# Changing a nanobody against a Crocinitomix four-helix bundle protein

The target was a four-helix bundle protein from Crocinitomix.

Target sequence: MNLNKALLQSKIETRYHSRELIKAVFIATENFLKADQEQFGPLLRKKALGISSYLTHGTVKSNVEEQKEDFIIVMGELRELLKLITIANHLGYTSDKDKAIVRLGISTLINSLDKLVILLGGFEPKS

Starting nanobody, numbered sequentially along the chain: QVQLQESGGGLVQAGGSLRLSCAASGNEFGLYGTGWYRQAPGKEREFVAAINIDGITNYADSVKGRFTISRDNAKNTVYLQMNSLKPEDTAVYYCASWFFRYWGQGTQVTVSS

Folding the sequences together gives this model.
């Protein structure tokens, strides 16, 4: 498989995983176990949608470094989503099951992004 | 914060083997993939191998069949088994996790002819 075909397939896979993460977050917030006094639901949903939007914009760019920068931003947003679902679970808003499903969606997308960045030549060390 | 420590480098004769280790601190190890990169003197850093949390691997063409990457989640460690080493494998080897934007300090691998 040549590099261009591998890149296209990896981008398709990565976008698919972002949509699955959106579904998991929307299901988890619909399943909240108590009234959302902390506004976790809207915040979690906004993060999931933003992640997918940034990812999609990154995947259509032609410049490799711009793509990697967008994916770095997506990684930061994934870290924040993990923090928020963990807090929501600790406070009793999400079941352990729904947290686990969202966490699996996050880790799956991170792994897909790792592969995609590798195909783009890897990343630079932070000084 | 997450820290990455490489070990296992050294001097080896061509055809020999080395096993590099990358130990990560922190309870989030299972959330990110780890990659190995190398930089020879006067050359750009190049990708060597990566493994994600599910054990899916990827290798540079130059090392396929000779290097094997693996992970032990219980020990928060990623390994690079390097077999059939060649002088052109001489480099500083770095492990990295771009999810946390961390690189290790590097470990020198020198392959003599």
């Amino acid at each position: 498989m040549n590099l261009n075909k591998a890149l296209l397939q990896s981008k398709i896979e990565t976008r698919y995983h972002s949509r699955e993460l959106i579904k998991a977050v929307f299901i988890a917030t619909e399943n909240f176990l108590k009234a959302d006094q902390e506004q976790f639901g809207p915040l979690l949903r906004k993060k999931a949608l933003g992640i997918s939007s940034y990812l999609t914009h990154g995947t259509v760019k032609s410049n490799v470094e711009e793509q990697k920068e967008d994916f770095i931003i997506v990684m930061g947003e994934l870290r924040e989503l993990l923090k928020l679902i963990t807090i929501a679970n600790h406070l009793g808003y999400t079941s352990d099951k729904d947290k686990a499903i969202v966490r699996l969606g996050i880790s799956t997308l991170i792994n897909s992004l790792d592969k995609l960045v590798i195909l783009l030549g890897g990343f630079e060390p932070k000084s | 914060q997450v820290q990455l420590q490489e070990s296992g480098g050294g001097l080896v004769q061509a055809g020999g083997s080395l096993r590099l280790s990358c130990a990560a601190s922190g309870n989030e190890f299972g959330l990110y993939g780890t990659g190995w990169y190398r930089q020879a003197p006067g050359k750009e850093r190049e990708f060597v191998a990566a493994i994600n949390i599910d054990g899916i691997t990827n290798y540079a063409d130059s090392v396929k069949g000779r290097f094997t990457i693996s992970r032990d989640n219980a020990k928060n460690t990623v390994y690079l088994q390097m077999n059939s080493l060649k002088p052109e494998d001489t480099a500083v080897y770095y492990c990295a996790s771009w999810f946390f934007r961390y690189w290790g300090q590097g470990t020198q691998v020198t392959v003599s002819s």

Every structure and every effect on binding described here was computed, and none was measured.

## G33R + S97F

We began with G33R + S97F, and predicted binding was reduced. These changes replaced two small nanobody residues, in CDR1 and CDR3, with bulky ones. Neither the starting design nor this variant could be placed reliably on the target, so we had no contacts to explain the result.

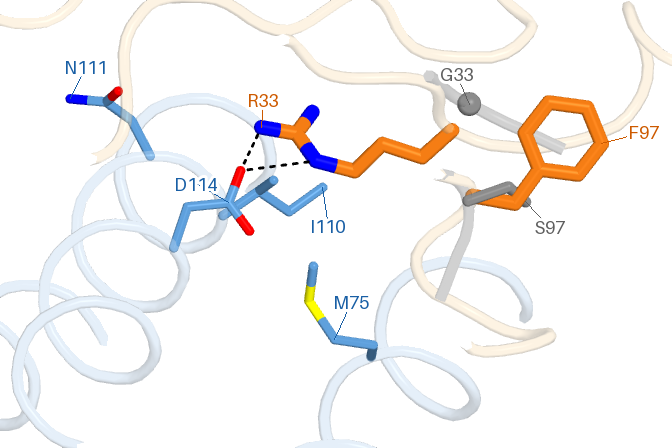
G33R + S97F near target M75, I110, N111 and D114, with the old binder laid onto the new pose, old side chains in gray, new ones in orange and target residues in blue. Only one of the repeated predictions is pictured each time, with dashes for its possible hydrogen bonds; the text goes by what most predictions agree on, which may be fewer bonds.

## N58W + F99L

The next pair, N58W + F99L, was predicted to impair binding. It put a large aromatic side chain into CDR2 and took an aromatic ring out of CDR3. The binding geometry remained uncertain, and we could not separate the effects of the two changes.

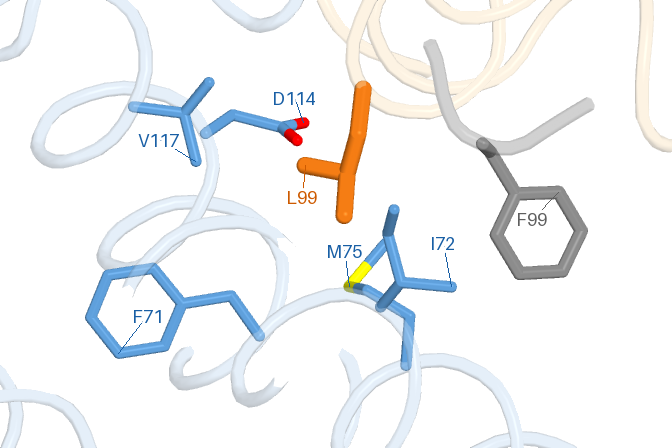
F99L near target F71, I72, M75, D114 and V117, with the old binder laid onto the new pose.

## N52K

With N52K, predicted affinity decreased. A short, neutral amide in CDR2 became a long, positively charged side chain, but without a dependable model of the complex we could not say whether length or charge mattered.

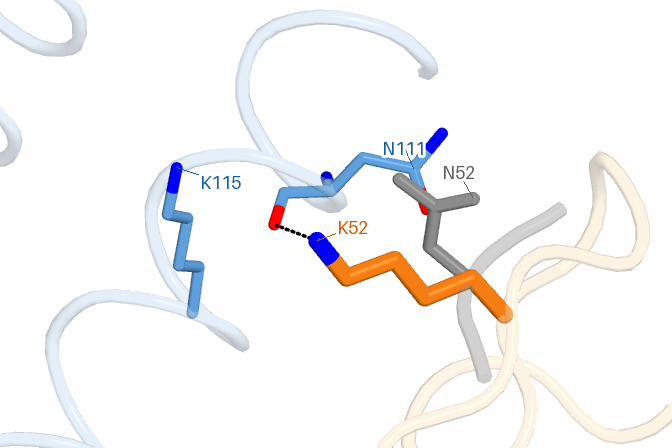
N52K with target N111 and K115.

## Y32F

Y32F left predicted binding essentially unchanged. This CDR1 change kept the ring and removed only its hydroxyl. Since the nanobody still had no settled position on the target, it told us little about that hydroxyl, and we kept the tyrosine.

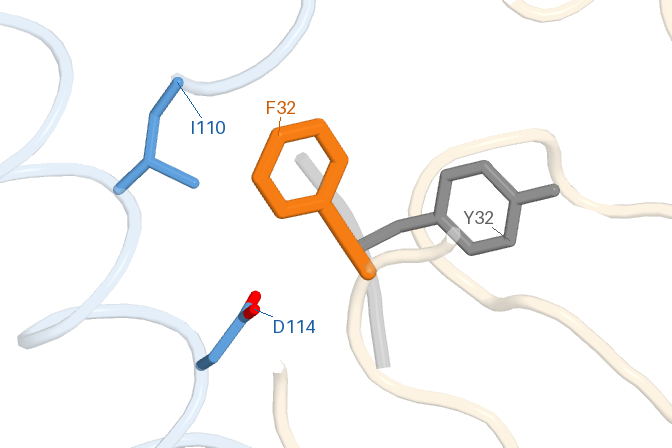
Y32F near target I110 and D114, with the old binder laid onto the new pose.

## T34M

T34M was predicted to be tolerated, with no real gain. The longer, more hydrophobic side chain in CDR1 did nothing to resolve where the nanobody sat, and the change was not carried forward.

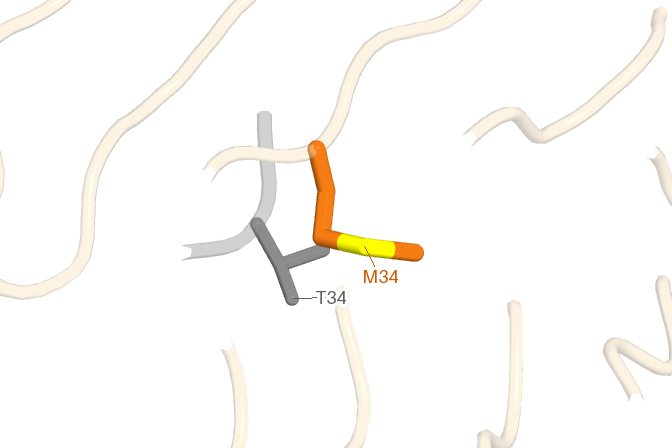
T34M, with no target residue close enough to be drawn.

## D54R

For D54R, predicted binding was reduced. This reversed a charge in CDR2 from negative to positive, again without a trustworthy placement from which to read the cause. The starting sequence remained the best design so far.

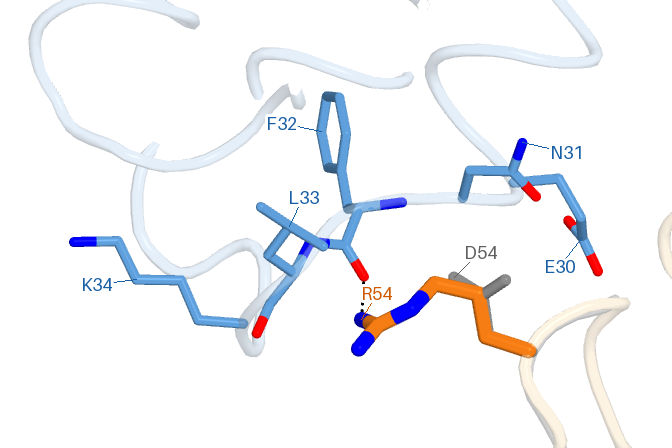
D54R near target E30, N31, F32, L33 and K34, with the old binder laid onto the new pose.

## N58G + F100H

Then came N58G + F100H, and predicted affinity increased greatly. For the first time we had a well-defined complex. In it, G58 of CDR2 lay at the edge of contact with target I118, and H100 of CDR3 just brushed target R79.

Neither new residue made a substantial contact, so the benefit may have come from removing side chains that hindered this arrangement. We could not credit either change alone. Both were carried forward in the new best design so far.

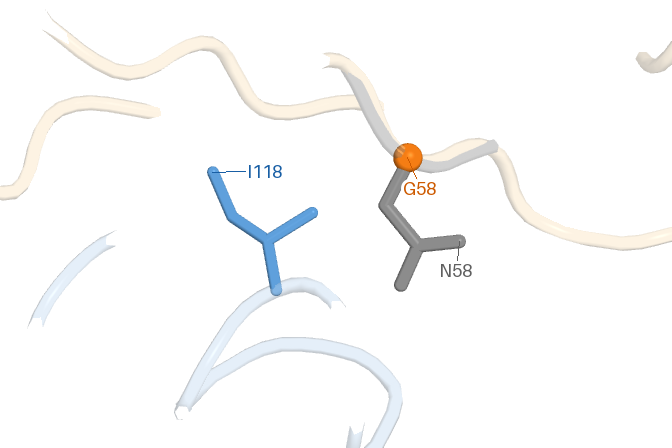
N58G beside target I118, with the old binder laid onto the new pose.

## F29L

F29L was predicted to impair binding. The phenylalanine in CDR1 had rested against target L82, S107 and I110, whereas leucine reached only L82. Both side chains are hydrophobic, so the likely difference was reach, with the broad ring covering more of the helical surface. We kept F29.

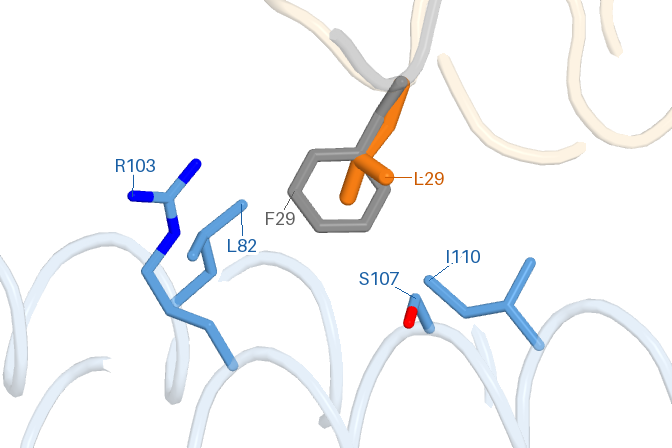
F29L with target L82, R103, S107 and I110.

## G58D

With G58D, predicted affinity decreased sharply. Glycine had sat just within reach of target I118, and with aspartate there the complex could no longer be modelled reliably. A charged group may have been unwelcome beside that hydrophobic side chain, or there may simply have been too little room.

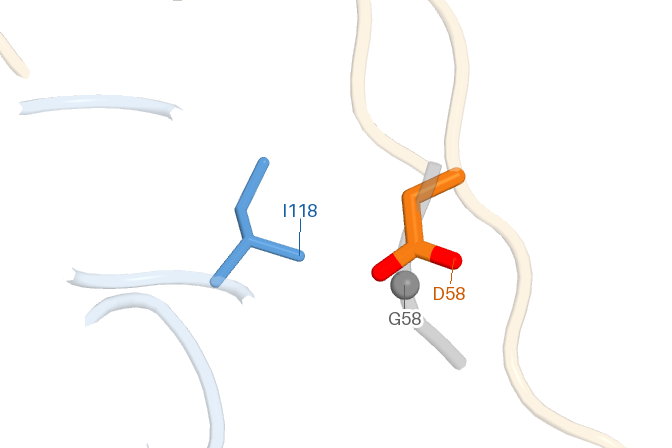
G58D beside target I118.

## R101G

R101G was predicted to improve binding by a large margin. The arginine in CDR3 had pressed against target R79, putting like charges close together. Glycine made only glancing contact with R79 and with P125, K126 and S127 at the end of the target chain. Relief of that repulsion was the most natural explanation.

The interface also shifted. Nanobody F29 gained packing against target R103 and I106, and W98 against target G122. In exchange, nanobody E28 lost its salt bridge to R103, while Y32 and A50 lost their packing against target N111 and I118, respectively. We carried R101G forward.

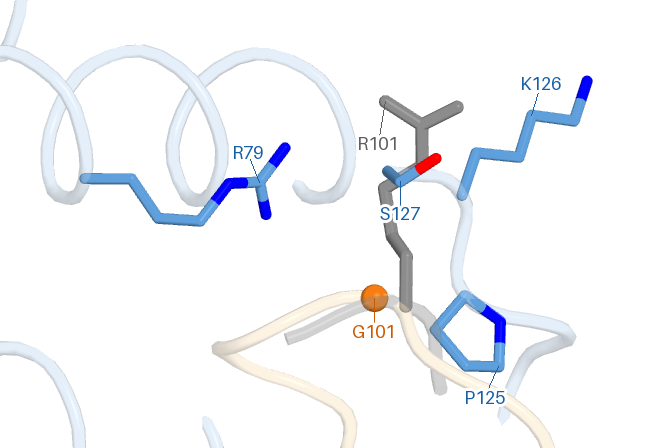
R101G with target R79, P125, K126 and S127.

## N52T

Back in CDR2, N52T was predicted to be strongly damaging. Asparagine had formed a hydrogen bond with target N111, and threonine packed against target D114 and K115 instead. Nanobody D54 gained a salt bridge to K115, and L31 and H100 settled against target S107 and R79, respectively.

However, nanobody F29 lost its packing against target L82, R103 and I106. Accommodating the branched threonine may have shifted the nanobody enough to lift that ring away. N52 stayed in the best design so far.

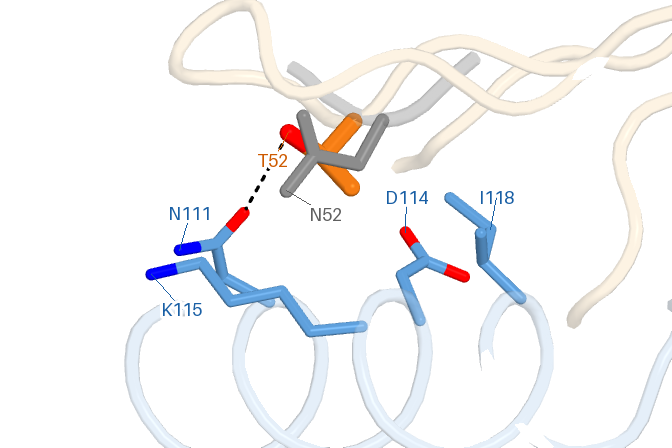
N52T with target N111, D114, K115 and I118.

## N52S

With N52S, predicted binding was improved. Serine also gave up the hydrogen bond to target N111, and it only grazed N111, K115 and I118. Nanobody D54 again gained the salt bridge to K115, but this time F29 kept its contacts.

Serine differs from threonine by just a methyl group. Taken with the lysine result, this suggested that position 52 suited a small, unbranched residue, which let the neighboring charges pair without disturbing the packing elsewhere. N52S joined the best design so far.

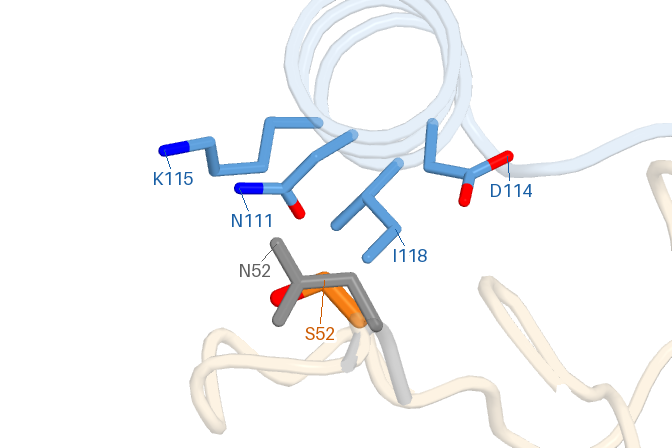
N52S with target N111, D114, K115 and I118.

## G58T

G58T greatly reduced predicted binding. Threonine packed against target I118, which glycine had only approached, and nanobody Y32 and S52 gained contact with target D114, as did W98 with target I72.

But three aromatic residues of the nanobody lost ground: F29 at target R103, Y32 at S107 and framework F47 at G121. Even an uncharged side chain at position 58 seemed to nudge the nanobody out of its better fit, so we kept glycine.

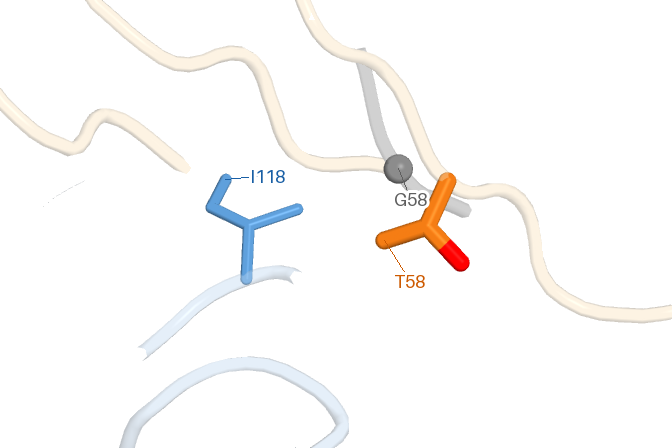
G58T beside target I118.

## G33F + A50P

For G33F + A50P, predicted affinity fell steeply. The backbone of G33 in CDR1 had formed a hydrogen bond with target D114, and A50 in CDR2 had lightly touched target I118. Afterward there was no credible placement. A ring might have crowded the close approach to D114, or proline might have distorted the backbone, but the pair did not tell us which.

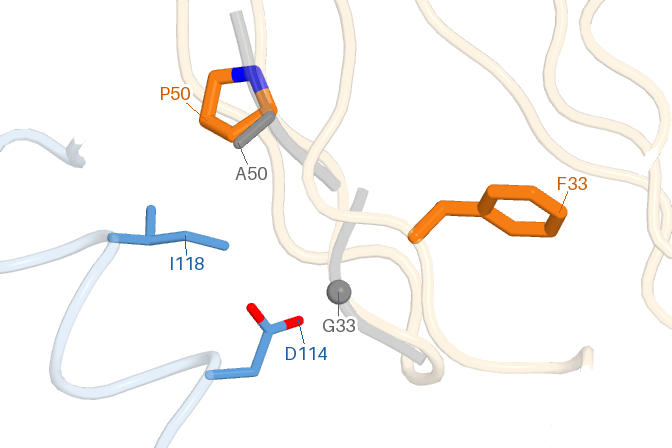
G33F + A50P with target D114 and I118.

## Y32F + G58Y

Y32F + G58Y was predicted to impair binding severely. Nanobody Y32 had packed against target S107 and I110, with G58 near I118, and the variant lost that defined arrangement. The bulky tyrosine at 58 was a plausible cause, given the other results there. Still, Y32F had been tolerated only in a design with uncertain geometry, so we could not clear it.

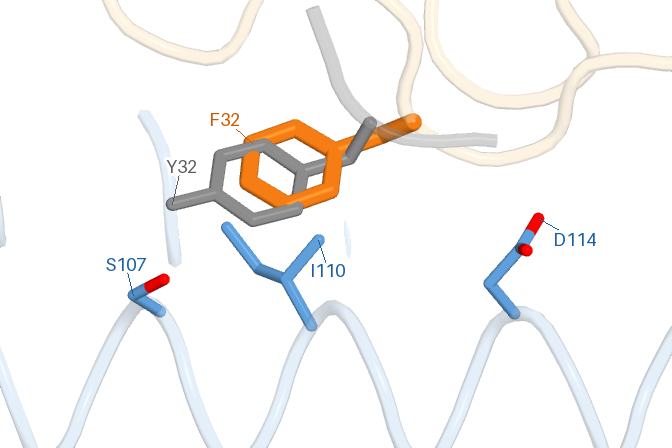
Y32F with target S107, I110 and D114.

## I51Y

With I51Y, predicted binding was much reduced. This CDR2 isoleucine had made only marginal contact with target I118, yet tyrosine left the whole complex uncertain. So slight a contact did not explain the loss. Position 51 usually points into the nanobody core, and a larger ring may have upset the shape of the loop.

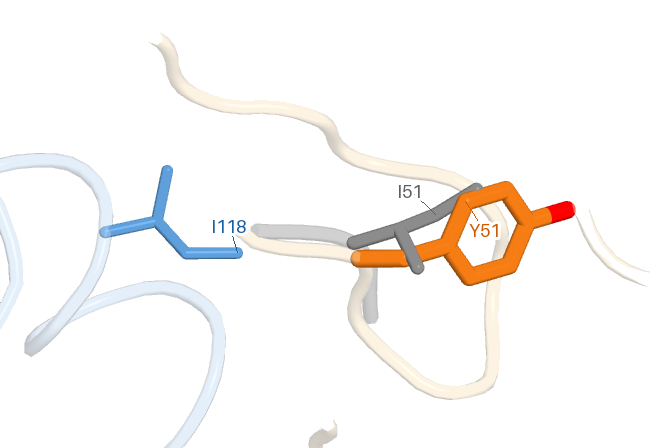
I51Y beside target I118.

## Y32W

Y32W was predicted to be very damaging. Tryptophan packed against target S107 and I110, just as tyrosine had, and nanobody E28 gained contact with target R103. The contacts did not account for this outcome. The larger ring may have fitted the same site less comfortably, and we kept Y32.

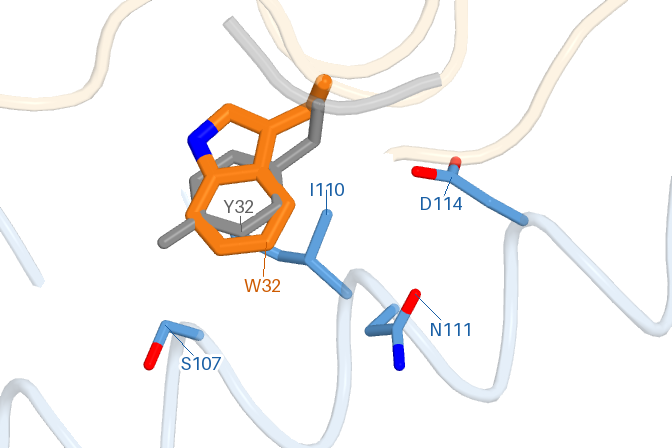
Y32W with target S107, I110, N111 and D114.

## D54Y + F99N

Predicted affinity decreased greatly with D54Y + F99N. In CDR2, D54 had formed a hydrogen bond with target N111 and had packed against K115, making a salt bridge with it. In CDR3, F99 had nestled among target M75, L78, R79, L82 and I110, with a backbone hydrogen bond to R79.

The variant had no reliable binding geometry. It removed both a complementary charge and a ring from a largely hydrophobic site, and either loss could have been costly.

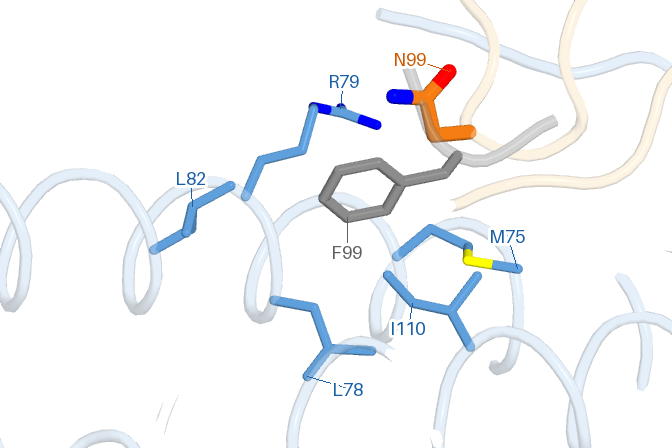
F99N near target M75, L78, R79, L82 and I110, with the variant laid onto the earlier design's pose.

## I53A

I53A was predicted to impair binding substantially. The CDR2 isoleucine had packed against target N111, which alanine could scarcely reach. Nanobody A50 gained packing against target I118, but framework Y37 lost its packing against target E124. The isoleucine may therefore have helped to seat the whole nanobody, and we kept it.

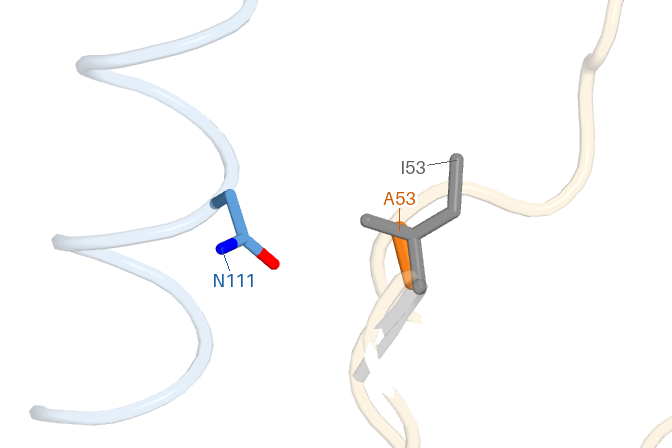
I53A beside target N111.

## The final design and what the predictions favored

The best design overall carried N52S + N58G + F100H + R101G. Its predicted binding was greatly improved over the start, and its interface was modelled with confidence.

Final nanobody: QVQLQESGGGLVQAGGSLRLSCAASGNEFGLYGTGWYRQAPGKEREFVAAISIDGITGYADSVKGRFTISRDNAKNTVYLQMNSLKPEDTAVYYCASWFHGYWGQGTQVTVSS

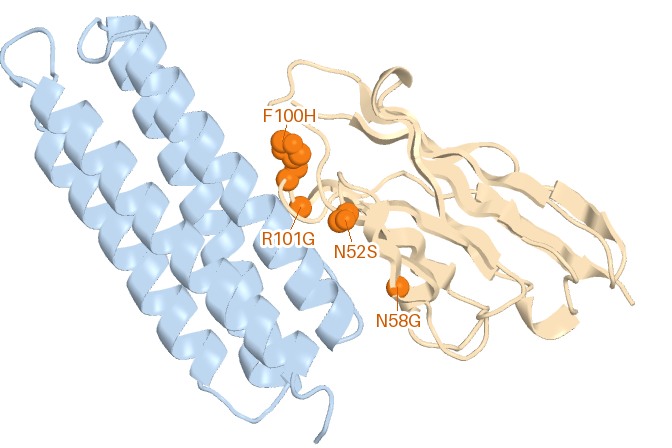
The whole final complex, with the target in pale blue, the nanobody in pale orange and the side chains that differ from the start as orange spheres.

So what did this target want? On its helices, the predictions favored aromatic rings. Nanobody F29 covered target L82, R103, I106, S107 and I110, with Y32 alongside on S107 and I110, and F99 occupied the patch around M75, L78, R79 and L82. Size mattered, since neither leucine at 29 nor tryptophan at 32 was an adequate substitute.

Nanobody W98, which was never varied, spanned from target D114, V117 and I118 to G122, F123 and P125 in the tail. That tail was also held by A96 and Y102 of CDR3 and by framework F47, Y37 and W103, the last two forming hydrogen bonds to its backbone. Framework R45 added a salt bridge to target E124.

Around target N111, D114 and K115, the predictions favored an acidic residue at nanobody position 54, a sizeable hydrophobic side chain at 53 and a small serine at 52. Nanobody I56 lay against K115, and G33 offered its backbone to D114, although position 33 was only ever varied in pairs.

Finally, the predictions favored leaving room, with glycine at 58 beside target I118 and glycine at 101 beside target R79. The things to avoid were a positive charge facing R79, a side chain at 58, a branched or long residue at 52 and a bulky ring at 51. The changes we kept all made side chains smaller, apparently allowing the rings and charges already present to fit the target.